# Side-chain preferences of a minibinder against a HutD family protein

A loop tryptophan marks the binding site on this HutD family protein from an Acetobacteraceae bacterium, alongside strands and proline-containing loops. An 81-residue minibinder meets this surface with two helices. All structures and outcomes here come from computational prediction, and none is measured in an assay.

Target sequence: MAHEQLSFATRLPSRWANGAGRKADIATGADWMVGFAFLDADAPFSDFKGQNRIITLLDGPGFALDFAPPHATLEVHTPHVPTPFDGGWPTQCRILGPCVVLNAMCDRAKWRHSVQVLTAPTHLHAPPANGMAFLVDLTTRDALRLDGEIATTALPAAYILFLPVA

Starting binder: MGEKAKALYEALKEELDELFDDFFDDFEAVLKKAEKSPDLGELKVEANFLVVMFQQIVGFGPNQMESILKELIREIEEANS

This is the structural model for those sequences.
């Protein structure tokens, strides 16, 4: 049983095309991703049509997501609260100041996913063979791709699970 | 009066209906798998996943509802100015 270390220190942030932020992926696949984003200025989000998105504020004063009608604004002000939305909605992000977020996204036709912030010691069972799980230390931003069961050792942590649709 | 807020409400209602339909489909799939019970560890992972999904759906609603109600109040205040 050997979890894959995904150390934050070895991932260099890259700039978004619009220059309003940076990203540092933890892991990506053809139809899914998990990673950090650094929200540096107000800007539109990229269009991820068909993808379910869960965004979690890690650091900073928060932000609002303004969607095209008829979708109501989401305000994200509380750290460590995973907030789902449709990645294909046209989205304008308005920041209250620089923020760091954890993103988890997937093609909803192929994957279901969840993000759970753990604040107490937790025993995590092995992910299903056709699924994927990640454990992200929210202080150091180091992550593990899980291979087997694990007892959490650093908290708070984000537990991210991708399961294939039936 | 309140037409923008009403449109936001109808969209939220449709979104929640769809999210809960998908959730209950997933729940039923887990129940069918449990009848076969071939791997308890995987079943525990899937059961926890359902709990987290329900929490995400429930948390989604109040955030959007708050925004809709703020918009309704804004429209009422604008109409009375």
């Amino acid at each position: 049983m050997a979890h894959e270390q995904l150390s934050f220190a070895t991932r260099l942030p890259s700039r978004w095309a619009n220059g309003a932020g940076r990203k540092a992926d933890i892991a990506t696949g053809a139809d899914w991703m998990v990673g950090f984003a650094f929200l540096d200025a107000d800007a539109p989000f990229s269009d991820f049509k068909g993808q379910n998105r869960i965004i979690t504020l890690l650091d900073g004063p928060g932000f609002a997501l303004d969607f095209a009608p008829p979708h109501a604004t989401l305000e994200v002000h509380t750290p460590h609260v995973p907030t789902p939305f449709d990645g294909g909605w046209p989205t304008q992000c308005r920041i209250l100041g620089p923020c760091v977020v954890l993103n988890a996204m997937c093609d909803r036709a192929k994957w279901r996913h969840s993000v759970q912030v753990l604040t107490a010691p937790t025993h995590l069972h092995a992910p299903p063979a056709n699924g994927m799980a990640f454990l992200v230390d929210l202080t150091t931003r180091d992550a593990l791709r899980l291979d087997g069961e694990i007892a959490t050792t650093a908290l708070p942590a984000a537990y991210i699970l991708f399961l294939p649709v039936a | 009066m309140g037409e923008k807020a009403k449109a936001l409400y109808e969209a939220l209602k449709e979104e929640l209906d769809e999210l809960f339909d998908d959730f209950f489909d997933d729940f039923e799939a887990v129940l069918k798998k449990a009848e076969k019970s071939p791997d308890l560890g995987e079943l525990k992972v899937e059961a926890n996943f359902l709990v987290v999904m329900f929490q995400q759906i429930v948390g989604f609603g109040p955030n959007q509802m708050e925004s809709i109600l703020k918009e309704l109040i804004r429209e009422i205040e604008e109409a009375n100015s």

Each design is compared with the baseline, the best binder up to that point. Residues belong to the binder unless marked as the target's.

## E15T/N48I

Predicted binding is much weaker with E15T/N48I. In the baseline, E15 on helix 1 hydrogen-bonds to target H71 and rests against target W89, while N48 on helix 2 hydrogen-bonds to target Q116. An isoleucine side chain cannot make that bond, but the variant has no reliable placement, and neither mutation can be blamed alone.

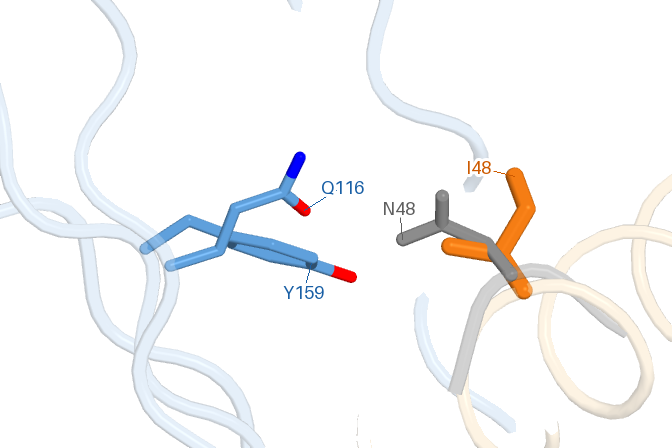
N48I beside target Q116 and Y159, with the old side chain gray, the new one orange and target residues blue. Here and below, any dashes link polar atoms that lie close in one sampled model; only those that persist from model to model count as bonds in the text.

## V45S/F49E

V45S/F49E is computed to be strongly unfavorable. On helix 2, V45 contacts target H125, P128 and L161, and F49 covers target R112, H113, S114, L161 and L163. The variant's pose is uncertain, but a small polar group and a carboxylate probably suit this largely nonpolar patch poorly.

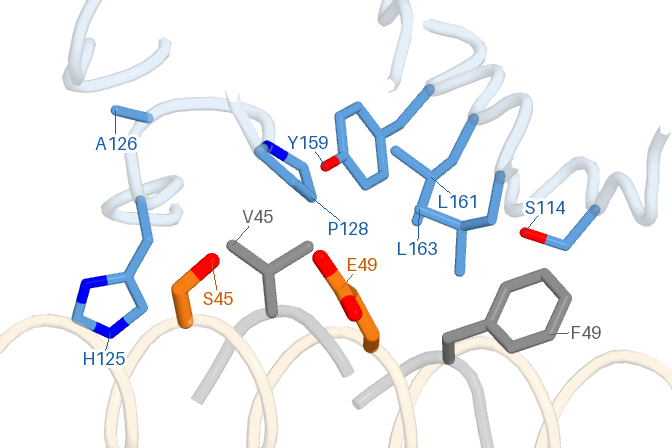
V45S/F49E with target H125, P128, L161 and L163.

## Q56L

Q56L is predicted to strengthen binding and enters the baseline. This helix 2 position gives up a hydrogen bond to the backbone of target V115 and instead lies against target P82, P84 and S114. Covering two proline rings with a nonpolar side chain appears to be worth more than the bond.

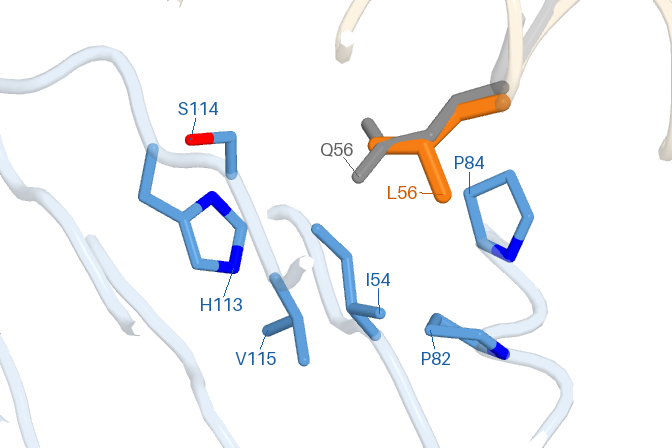
Q56L among target P82, P84, S114 and V115.

## E15K/L19Y

E15K/L19Y comes out ahead in the prediction, and both mutations are kept. K15 loses the hydrogen bond to target H71 but stays against target W89 and forms a salt bridge with target D86, despite the nearby positive charge of target R108. Y19 grazes target P84, F85 and D86, whereas L19 has no consistent contact. The charge pair is a plausible source of the gain, although the two effects are not separated.

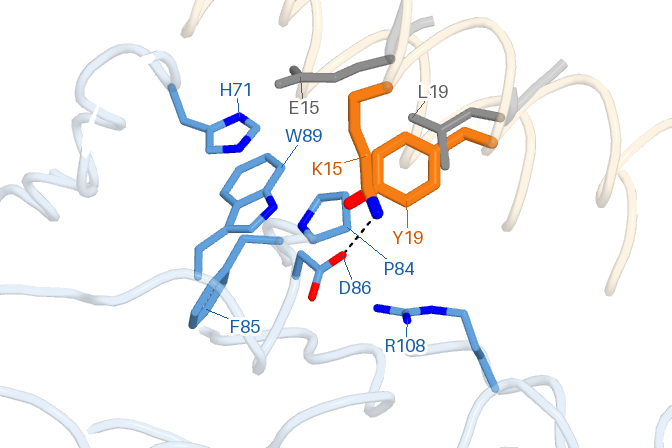
E15K/L19Y near target H71, D86, W89 and R108.

## S67Y

S67Y leaves predicted binding about the same and is not retained. Tyrosine exchanges serine's hydrogen bond to the backbone of target T73 for packing across target A72 and T73, while F60 loses contact with target L74. These changes may roughly cancel.

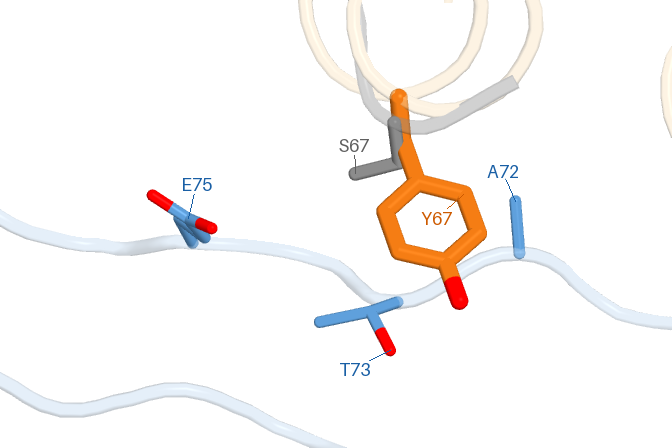
S67Y beside target A72, T73 and E75.

## Y19L/E42L

Y19L/E42L falls far behind in the prediction. It removes both the lightly touching tyrosine and the helix 2 glutamate that rests on target P128, and no dependable complex emerges. Earlier baselines accommodate L19, so suspicion falls on E42L, though the pair cannot establish this.

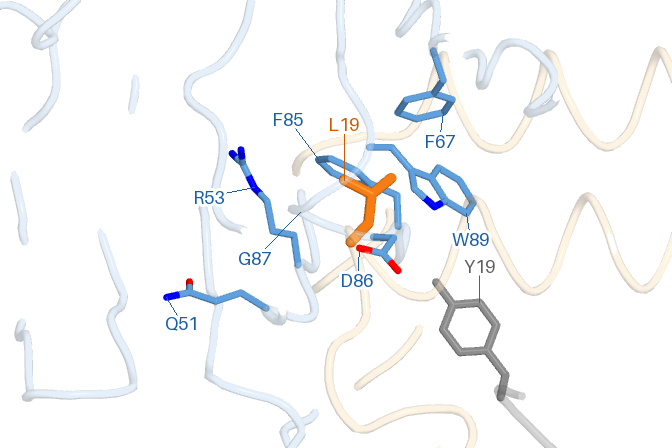
Y19L overlaid on the baseline pose, near target F85, D86 and W89.

## E18N

E18N is predicted to weaken binding. E18 on helix 1 forms a salt bridge with target R108 while lying close to the like charge of target D86. Neutral asparagine makes no lasting contact, which suggests that the attraction outweighs the repulsion.

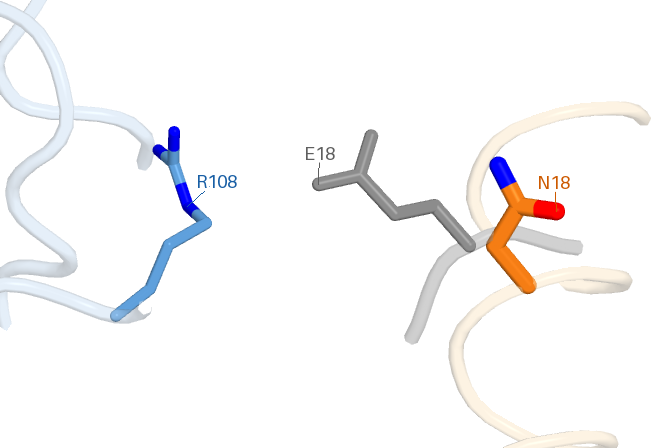
E18N with target R108.

## Y19R/L56Q

Y19R/L56Q is computed to be unfavorable. R19, like tyrosine, only brushes the target. Q56 recovers its bond to the backbone of target V115 but gives up leucine's contacts with target I54, P82 and P84, and M53, F60 and N63 also lose packing. This agrees with the preference for L56, although arginine may share the cost.

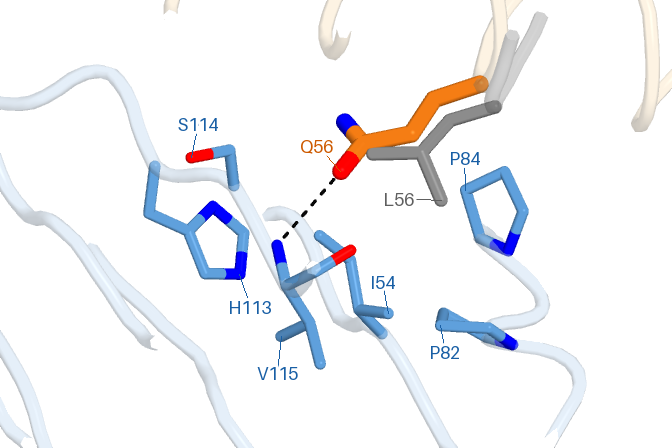
L56Q among target I54, P82, P84 and V115.

## V45Y/Q64T

With V45Y/Q64T, predicted binding is far weaker. Tyrosine may be too bulky for valine's place among target H125, P128 and L161, and threonine may be too short to reproduce the bonds from Q64 to the backbone of target A72 and T73. Without a trustworthy pose, both explanations remain open.

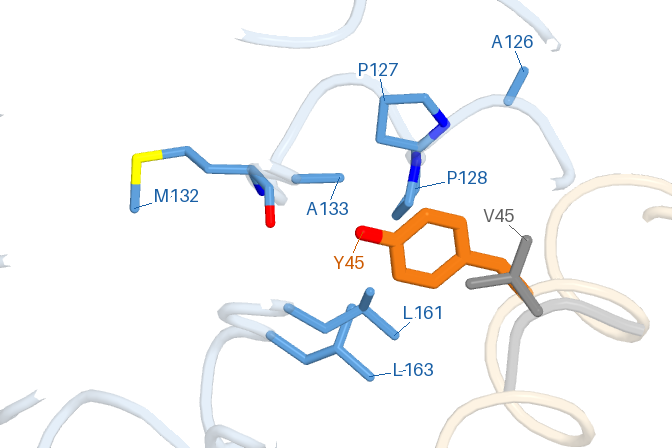
V45Y near target P128, L161 and L163.

## L8M

L8M is computed to be favorable and joins the baseline. On helix 1, leucine touches target P70, H71 and A72, whereas methionine touches only A72. A flexible, unbranched chain may fit this loop more easily, but the contacts do not explain the gain.

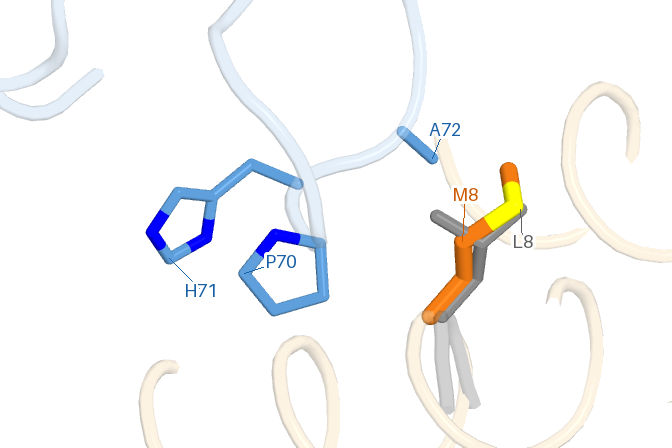
L8M beside target P70, H71 and A72.

## F49W/F60V

F49W/F60V comes out behind in the prediction. W49 keeps target R112, L161 and L163 but loses target H113 and S114. The smaller V60 still reaches target P84 but no longer target L74 or W89, and L56 parts from target I54. Both substitutions reduce packing, so either could be responsible.

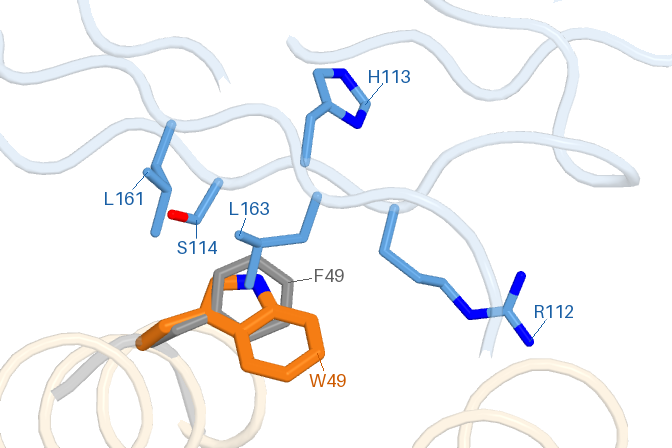
F49W with target R112, H113, S114, L161 and L163.

## N48M/F60H

N48M/F60H is predicted to weaken binding greatly. Methionine lacks the amide that bonds to target Q116, and histidine puts a more polar ring where F60 meets target L74, P84 and W89. The variant cannot be placed with confidence, and either change could account for the loss.

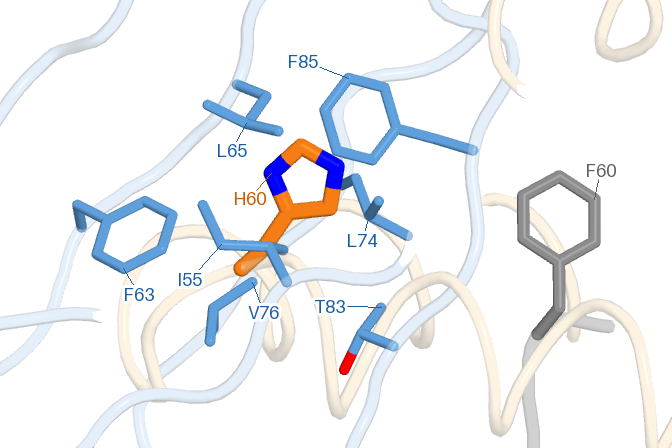
F60H overlaid on the baseline pose, near target L74, V76 and F85.

## Y19R

Y19R alone is computed to be strongly unfavorable. Y19 only skims target N52, P84, F85 and D86, and the variant has no reliable pose, so contacts do not explain the size of the loss. Added positive charge near K15 could contribute, but the milder result for Y19R/L56Q suggests that context matters.

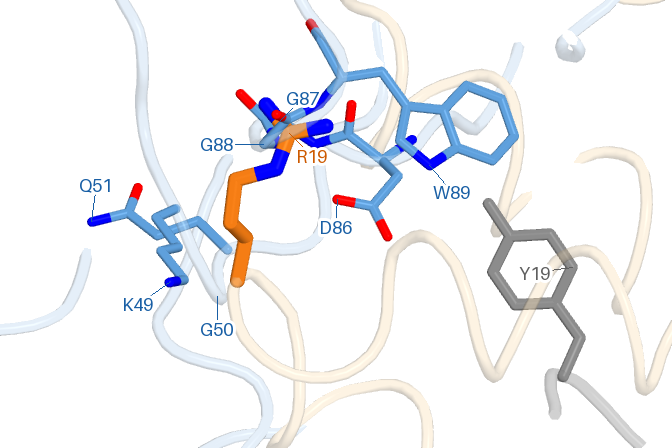
Y19R overlaid on the baseline pose, near target Q51, D86 and W89.

## E42M

Predicted binding is much weaker for E42M. Methionine still touches target P128, but V45 loses its own contact with that proline and L56 loses target I54. Together with Y19L/E42L, this hints that glutamate helps seat helix 2 in a way nonpolar residues do not, although no salt bridge accounts for it.

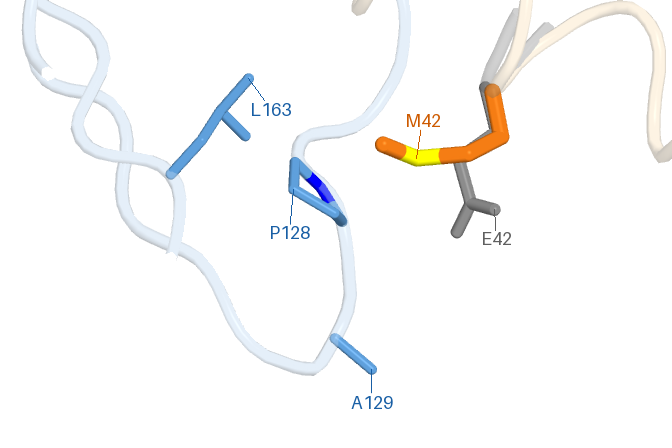
E42M beside target P128, A129 and L163.

## N48H

N48H comes out far behind in the prediction. Histidine can form hydrogen bonds, but its ring probably cannot match the geometry of the small amide facing target Q116, and the modelled complex is unreliable. This single mutation suggests that losing N48 could also explain E15T/N48I and N48M/F60H.

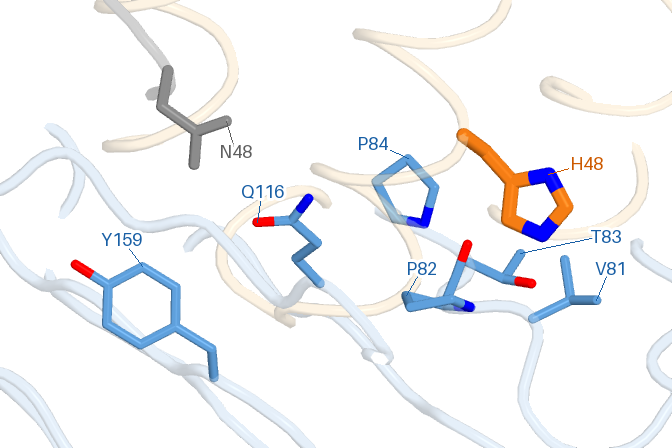
N48H overlaid on the baseline pose, near target P82, Q116 and Y159.

## V45T

V45T is computed to be about neutral, so valine stays. Threonine keeps target P128 and L161, adds target P127 and hydrogen-bonds to the backbone of target H125 and A126. Elsewhere, E46 gains target P128 and N63 loses packing against target E75. The valine-like shape probably preserves the fit, with the new bonds offsetting burial of a hydroxyl.

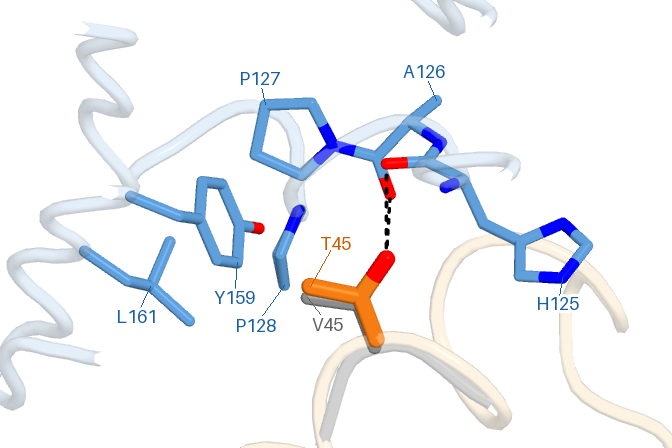
V45T among target H125, A126, P127, P128 and L161.

## K44N

K44N is predicted to weaken binding sharply. The long lysine side chain on helix 2 lies against target H125. Asparagine has neither its reach nor its charge, and with no credible pose it is unclear which matters more.

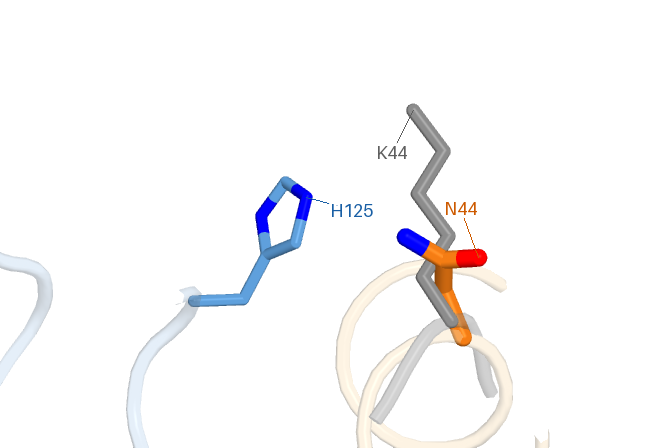
K44N overlaid on the baseline pose, with target H125.

## M8Q

M8Q comes out level in the prediction, and methionine is retained. Glutamine keeps the contact with target A72, although N63 and S67 lose packing against target E75 and T73, respectively. Both side chains are unbranched and similar in length, so shape may matter more here than polarity.

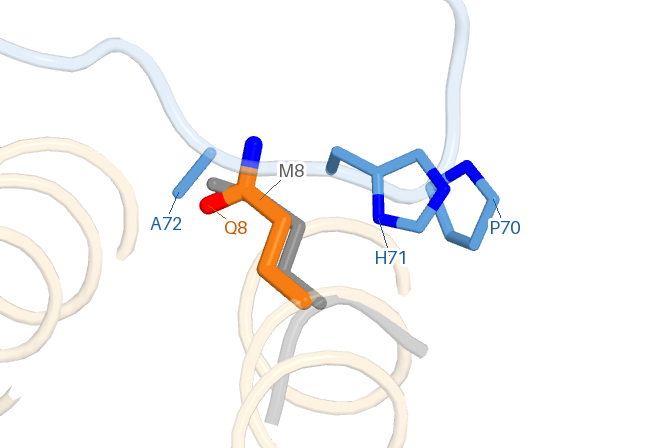
M8Q beside target P70, H71 and A72.

## L8M/E15K/L19Y/Q56L

The best design overall carries L8M/E15K/L19Y/Q56L. Its interface is modelled with confidence, and its predicted binding is much stronger than that of the starting binder.

Final binder: MGEKAKAMYEALKEKLDEYFDDFFDDFEAVLKKAEKSPDLGELKVEANFLVVMFQLIVGFGPNQMESILKELIREIEEANS

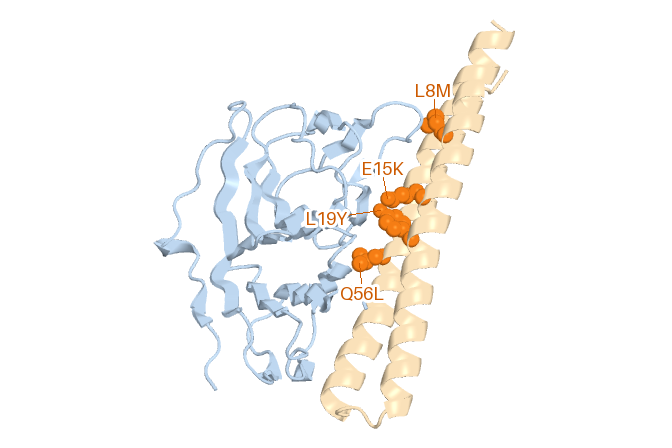
The final complex, with the target pale blue, the binder pale orange and the side chains that differ from the start as orange spheres.

## What the target wants from a binder

The predictions favor a mostly nonpolar face on helix 2, with leucine at 56 over target P82 and P84 and a small branched residue, valine or threonine, at 45. Phenylalanines at 49 and 60 complete this face, though their support comes only from paired mutations. Three polar residues are especially sensitive: N48 opposite target Q116, K44 against target H125 and E42 against target P128.

On helix 1, the predictions favor complementary charges, with E18 facing target R108 and K15 facing target D86, the latter in combination with Y19. Position 8 suits a flexible, unbranched chain such as methionine or glutamine, while position 67 on helix 2 tolerates serine or tyrosine.

The predictions argue against replacing N48, putting asparagine at 18 or 44, placing a nonpolar residue at 42 or introducing arginine at 19. A backbone hydrogen bond is no guarantee of a predicted gain: it brings none at 45, and at 56 nonpolar packing is preferred.